Side-chain changes in a nanobody designed against a bacterial cation transport regulator

Target, the cation transport regulator: MPYKTIKDLPEGVQHVLPHHAQEIYRAAYNNAHSQYFKKDTRRDPEDSLEEICHRVAWGAVKVVYRKNAQGKWVEK

Starting nanobody, numbered sequentially along the chain: QVQLQESGGGLVQAGDSLRLSCAASGRTSNILLMGWFRQAPGKEREFVAASMSTTFYGDSVKGRFTISRNNAKNTVYLQMNSLKPEDTAVYYCVALALIYDRDSGGFEPYTYWGQGTQVTVSS

This is the structural model for those sequences.
Amino acid sequence: MPYKTIKDLPEGVQHVLPHHAQEIYRAAYNNAHSQYFKKDTRRDPEDSLEEICHRVAWGAVKVVYRKNAQGKWVEK
Amino acid sequence: QVQLQESGGGLVQAGDSLRLSCAASGRTSNILLMGWFRQAPGKEREFVAASMSTTFYGDSVKGRFTISRNNAKNTVYLQMNSLKPEDTAVYYCVALALIYDRDSGGFEPYTYWGQGTQVTVSS
Repeated sequence: MPYKTIKDLPEGVQHVLPHHAQEIYRAAYNNAHSQYFKKDTRRDPEDSLEEICHRVAWGAVKVVYRKNAQGKWVEK
Repeated sequence: QVQLQESGGGLVQAGDSLRLSCAASGRTSNILLMGWFRQAPGKEREFVAASMSTTFYGDSVKGRFTISRNNAKNTVYLQMNSLKPEDTAVYYCVALALIYDRDSGGFEPYTYWGQGTQVTVSS
């Protein structure tokens, strides 16, 4: 399901990403959810759609952010 | 599968403005993000700005640079105002596209980069 606010993001995402990266995550997730849902006309399980959307959201975050040697996400 | 071409770079004086453009071609039906990175000599590539459903800016350019996007032309723009010598860099266009991948059986995100355009800001 689309995330209304960053507070609705998975707890793991909120814990590891800085606020700005969480905004990117939410925007990319919701965009992919809208696009992929419309293009998939079969009655498919929500888990498959959510998996793709999470993958897209992380992909977008990784365009802007990287994980440093201390395991923290920082702007590239 | 997606080709990006930057234009608009050049040599300017501190305080000047420049506008960069980047046009996407190829498999452009699902471009989710377009944006800009820059790389100064001897430095790592640095995030500048990105456009999706909203806009995002790196801290060093916030308030001075504005990203905009024309989805019909698959083109992103970077308006750079109040330029400083520290803004001197090669500016790279980036795109995140969602493309059907037969090996995975679904849509996958792919990142594409342009060749870069030089911006030089003299003091």

All structures and binding outcomes described here are computed predictions, not measurements.

Round 1. With N to E at position 30 (CDR1) and M to L at position 52 (CDR2), binding probably persists unchanged. E30 forms a salt bridge with target K39, which the asparagine only grazes, and L52 rests on target A27 and A28 as the methionine does. Either nonpolar side chain appears to suit these alanines. The starting design remains the parent sequence.

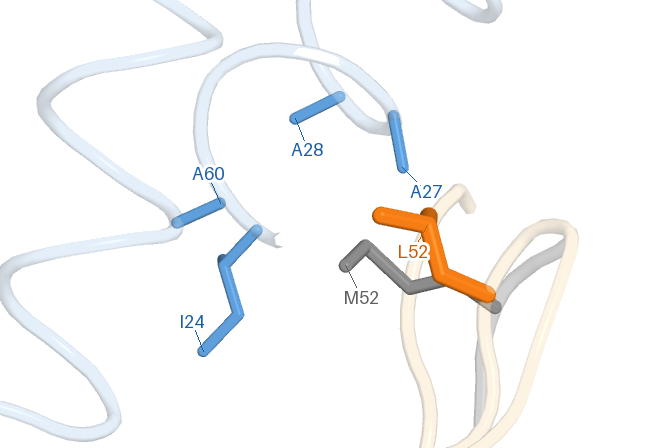
M to L at position 52 near target I24, A27, A28 and A60, with the old side chain gray, the new one orange and target residues blue. Each close-up shows one of several predicted models, with close polar atoms joined by dashes; the description keeps to bonds found in a majority of the models.

Round 2. The predicted effect of S to F at position 53 (CDR2) and F to M at position 107 (CDR3) is unfavorable. F53 reaches target A27 and N31, which the serine hardly does, and M107 keeps the contact with target Y36. Losing an aromatic partner for that tyrosine may matter, but the changes are not tested separately. Both are dropped.

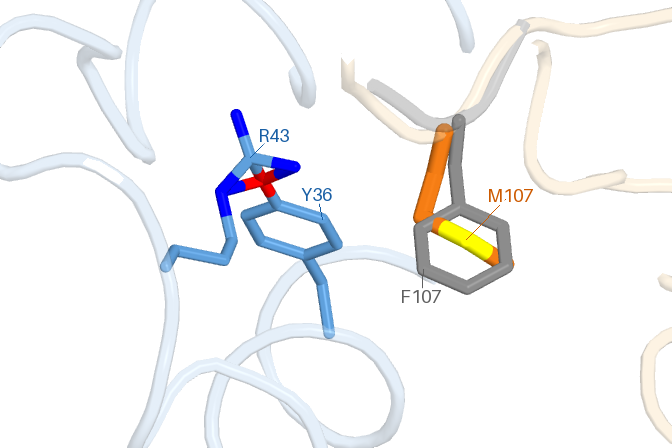
F to M at position 107, with target Y36 and R43.

Round 3. L to I at position 33 (CDR1) with F to H at position 56 (CDR2) is expected to weaken binding. The variant cannot be placed reliably on the target. In the parent sequence, L33 skims target A60 and V63, while F56 lies against target H20, E23 and I24, where a more polar ring might fit less well. Neither change is kept.

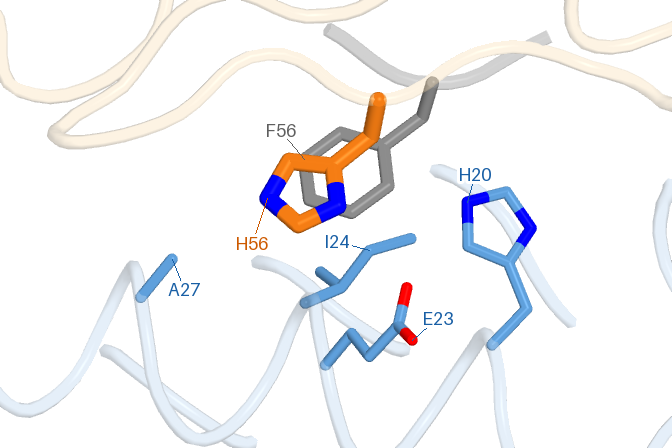
F to H at position 56, with target H20, E23, I24 and A27.

Round 4. Relative to the parent sequence, L to Q at position 32 (CDR1) makes the modelled interaction stronger. The leucine lies against target N31, whereas the glutamine hydrogen-bonds to target Q35 and touches target V56. Binder L33 also settles onto target A60, and binder L98 onto target I52. An amide probably suits this partly polar helical surface better than a hydrocarbon does. Q32 is carried forward.

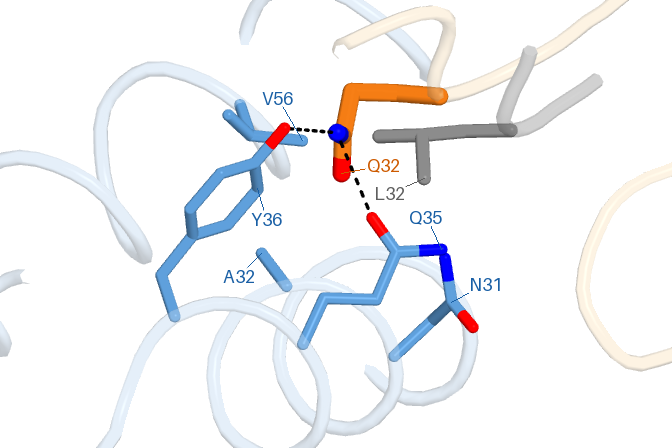
L to Q at position 32, with target N31, A32, Q35, Y36 and V56.

Round 5. For the variant with S to T at position 53 and T to Y at position 111 (CDR3), binding probably deteriorates sharply. T53 meets target N31, and Y111, unlike the threonine, sits against target G59 and V63 and hydrogen-bonds to the G59 backbone. However, binder framework residue F47 loses its backbone hydrogen bond with target K76, and binder V94 leaves target V63. The added bulk may unseat the framework. Both changes are discarded.

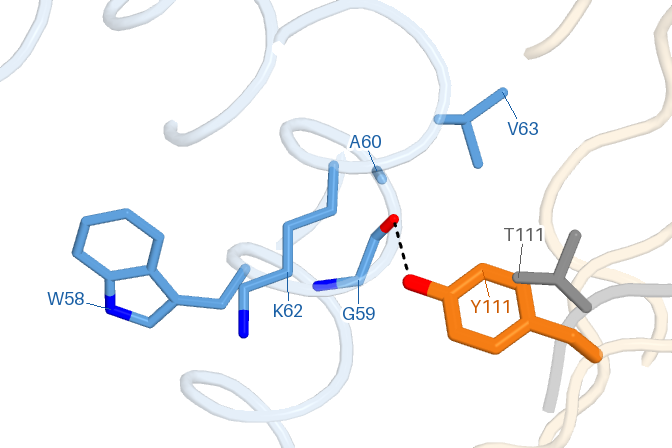
T to Y at position 111, with target W58, G59, A60, K62 and V63.

Round 6. Y to R at position 100 and P to L at position 109, both in CDR3, have a favorable predicted effect. Position 100 has no lasting target contact either way, while position 109 moves from target R55 to target V56, a natural partner for leucine. Backbone hydrogen bonds appear from binder S29 to target Q35 and from binder F107 to target D47, although binder V94 loses target V63. Removing the proline may let the loop settle, but the credit cannot be divided. Both changes join the parent sequence.

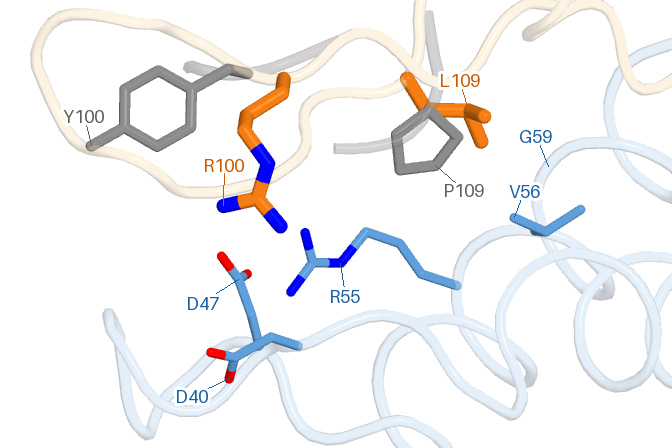
P to L at position 109 and Y to R at position 100, with target D40, D47, R55, V56 and G59.

Round 7. N to V at position 30 with G to K at position 105 (CDR3) is expected to leave binding as is. Valine gives up the asparagine's hydrogen bond to target Y36, and K105, like the glycine, only brushes target D47. The bond from binder F107 to target D47 also disappears, so both hydrogen bonds seem dispensable. The parent sequence stands.

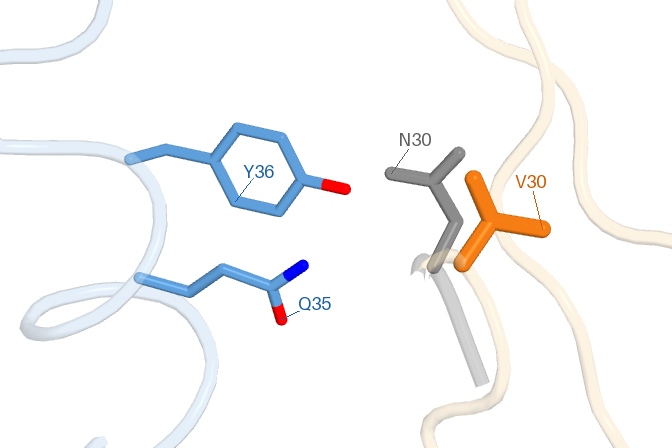
N to V at position 30, with target Q35 and Y36.

Round 8. Compared with the parent sequence, L to I at position 96 (CDR3) makes the computed interaction weaker. Leucine spans target G59, A60 and V63, whereas isoleucine holds only A60, and new contacts from binder V94, L98 and L109 do not compensate. Branching nearer the backbone probably covers this flat stretch of helix less well. L96 stays.

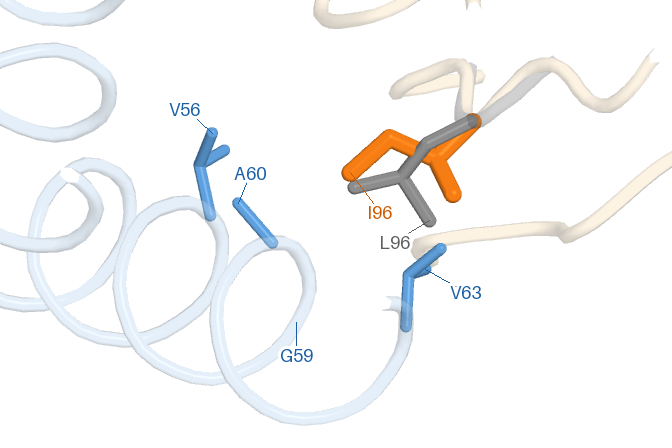
L to I at position 96, with target V56, G59, A60 and V63.

Round 9. With L to Y at position 33 and L to G at position 96, binding probably deteriorates greatly. Y33 adds target V63 to the leucine's contact with A60, but G96 has no side chain to cover target G59, A60 and V63. Binder F37 and F47 also lose side-chain contacts with target K76 and E75, respectively. The vacated space is a plausible cause, though the tyrosine may contribute. Neither change is retained.

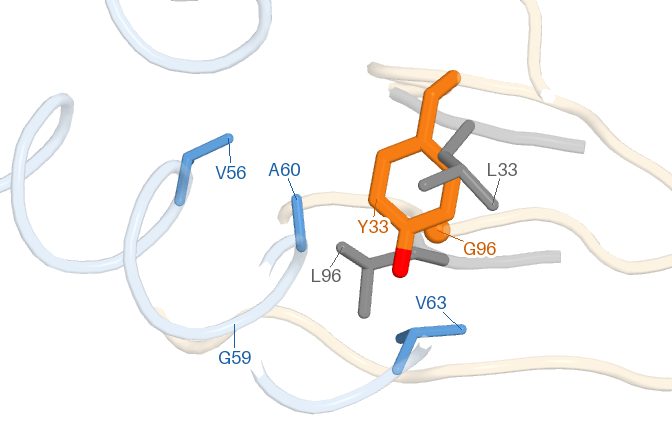
L to Y at position 33 and L to G at position 96, with target V56, G59, A60 and V63.

Round 10. The predicted effect of G to R at position 106 (CDR3) is essentially null. Where the glycine scarcely meets the target, the arginine forms salt bridges with target D44, E46 and D47. It also approaches the like charge of target R55, as binder R100 now does with target R43. Repulsion and the cost of shedding water may offset the attraction. G106 stays.

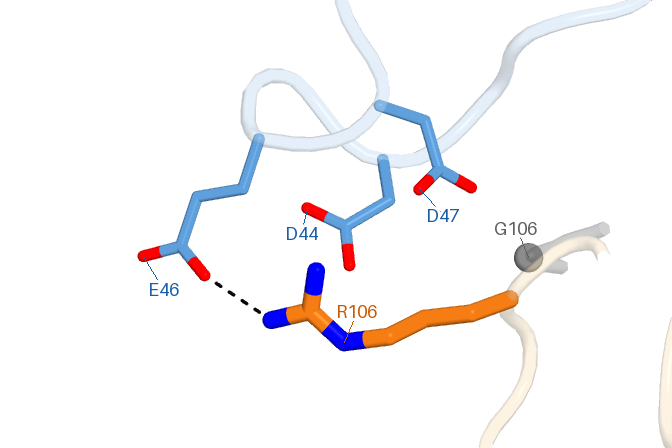
G to R at position 106, with target D44, E46 and D47.

Round 11. Y to F at position 57 (CDR2) with G to F at position 105 is expected to make little difference to binding. Either ring at position 57 only skims target E75, and F105 finds no stable partner, losing the glycine's faint contact with target D44 and D47. Both positions appear peripheral. The parent sequence is unchanged.

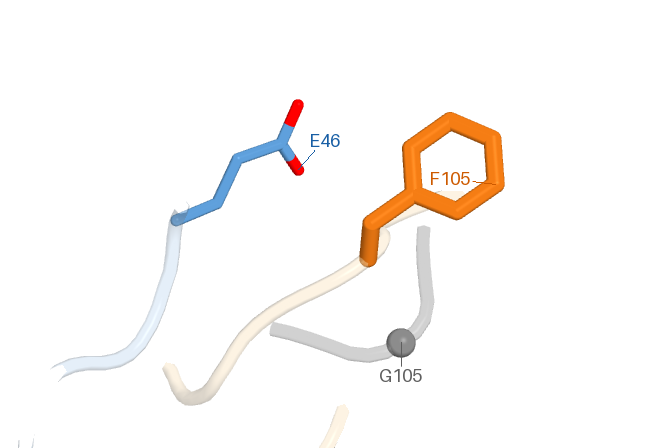
G to F at position 105, with target E46.

Round 12. Relative to the parent sequence, L to Y at position 96 with G to K at position 105 makes the modelled interaction neither stronger nor weaker. Y96 preserves the leucine's coverage of target G59, A60 and V63, and adds packing on target V56 and a hydrogen bond to its backbone. Binder L33 meanwhile loses target A60, and K105 only grazes target R43. A broad ring can apparently stand in for leucine, but the pair is not adopted.

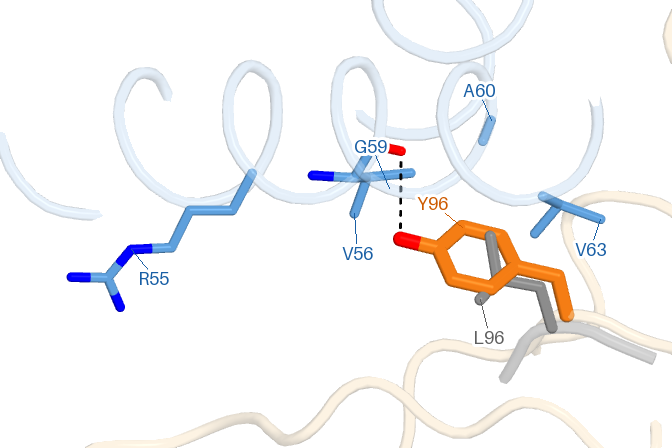
L to Y at position 96, with target R55, V56, G59, A60 and V63.

Round 13. For the variant with G to L at position 58 (CDR2) and R to K at position 100, binding probably deteriorates markedly. K100 gains a salt bridge with target D47 that the arginine lacks, and position 58 still hardly reaches target E75. Binder F47 loses its contact with target E75, but the contacts do little to explain so large a decline. Both changes are dropped.

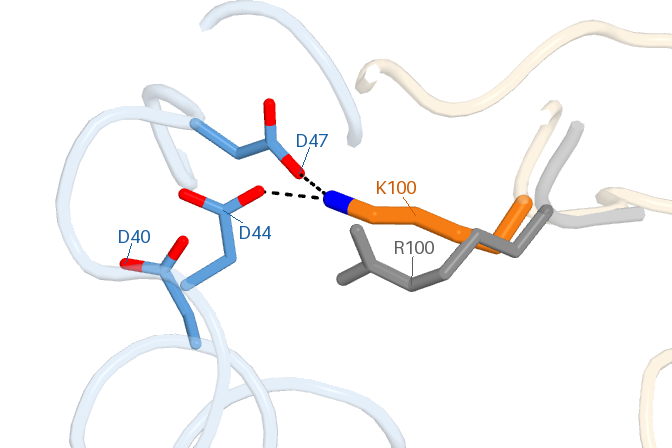
R to K at position 100, with target D40, D44 and D47.

Round 14. L to H at position 96 has a strongly unfavorable predicted effect. No reliable bound arrangement emerges, so the new contacts are unknown. Histidine's polar ring is probably a poor replacement for leucine over target G59, A60 and V63, whereas tyrosine offers a broader carbon surface. L96 is retained.

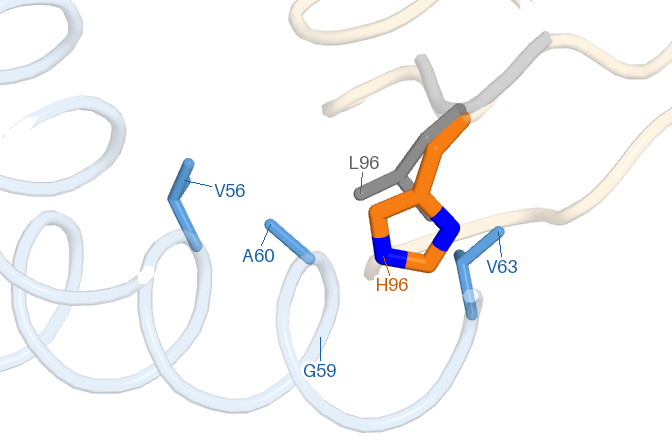
L to H at position 96, with target V56, G59, A60 and V63.

Round 15. L to Y at position 33 with L to I at position 98 (CDR3) is expected to weaken binding greatly. Y33 again covers target A60 and V63, while binder L96 loses V63. I98 keeps target Y36 and V56 but not I52. Both variants containing Y33 fare poorly, which suggests crowding, although tyrosine is never tested alone there. The parent sequence stands.

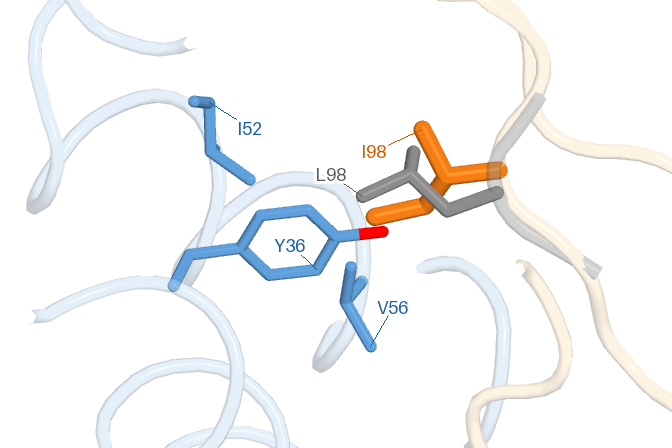
L to I at position 98, with target Y36, I52 and V56.

Round 16. Relative to the parent sequence, L to M at position 33 with M to L at position 52 makes the computed interaction stronger. M33 extends from target A60 to V63, and binder V94 regains that valine. L52 rests on target A27 and A28, where the methionine meets I24 and A28. Flexible methionine may fill the space at position 33 without crowding it. L52 brings no gain in round 1, but in a different background, so neither change earns sole credit. Both are kept.

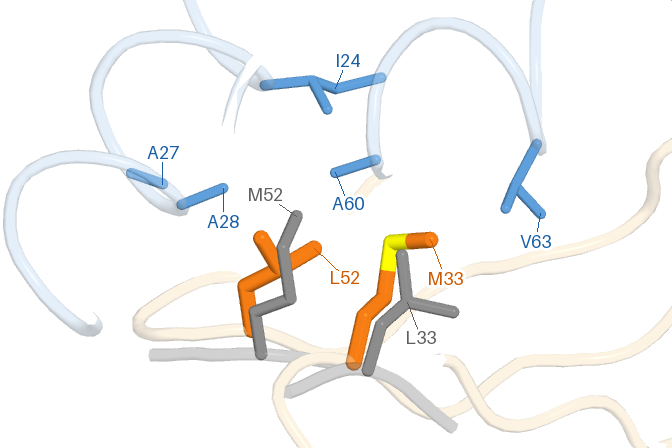
M to L at position 52 and L to M at position 33, with target I24, A27, A28, A60 and V63.

The best design overall carries Q32, M33, L52, R100 and L109, and is predicted to bind far better than the starting nanobody, with a confidently modelled interface.

Final sequence: QVQLQESGGGLVQAGDSLRLSCAASGRTSNIQMMGWFRQAPGKEREFVAASLSTTFYGDSVKGRFTISRNNAKNTVYLQMNSLKPEDTAVYYCVALALIRDRDSGGFELYTYWGQGTQVTVSS

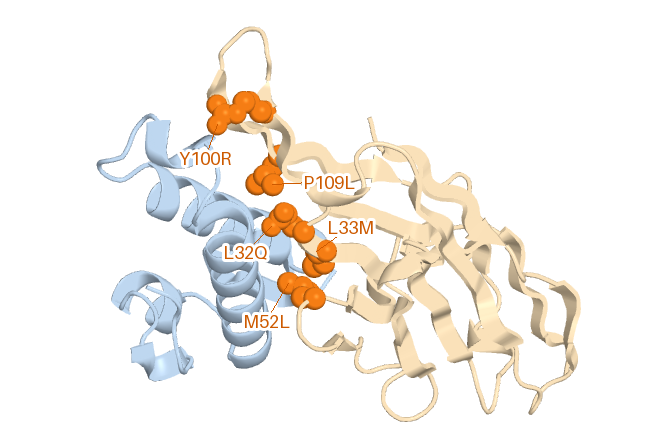
The final complex, with the target pale blue, the binder pale orange and side chains that differ from the start as orange spheres.

The predictions favor close, largely nonpolar coverage of the target's helices. Target G59, A60 and V63 take leucine at binder position 96, or tolerate tyrosine, with M33 and V94 alongside. Target Y36, I52, R55 and V56 are covered by binder L98, F107 and L109 together. Target E23, I24, A27 and A28 suit an aromatic ring at binder position 56 and leucine or methionine at 52, while target Q35 favors a hydrogen-bonding amide at 32. Binder F37 and F47 hold the target's C-terminal region, including a backbone bond to target K76.

The predictions argue against isoleucine or histidine at binder position 96. Less certainly, because these come paired with other changes, they also disfavor glycine at 96, tyrosine at 33 or 111, and replacing binder F56, G58, L98 or F107. Added salt bridges at the edge of the interface bring no predicted gain in these variants.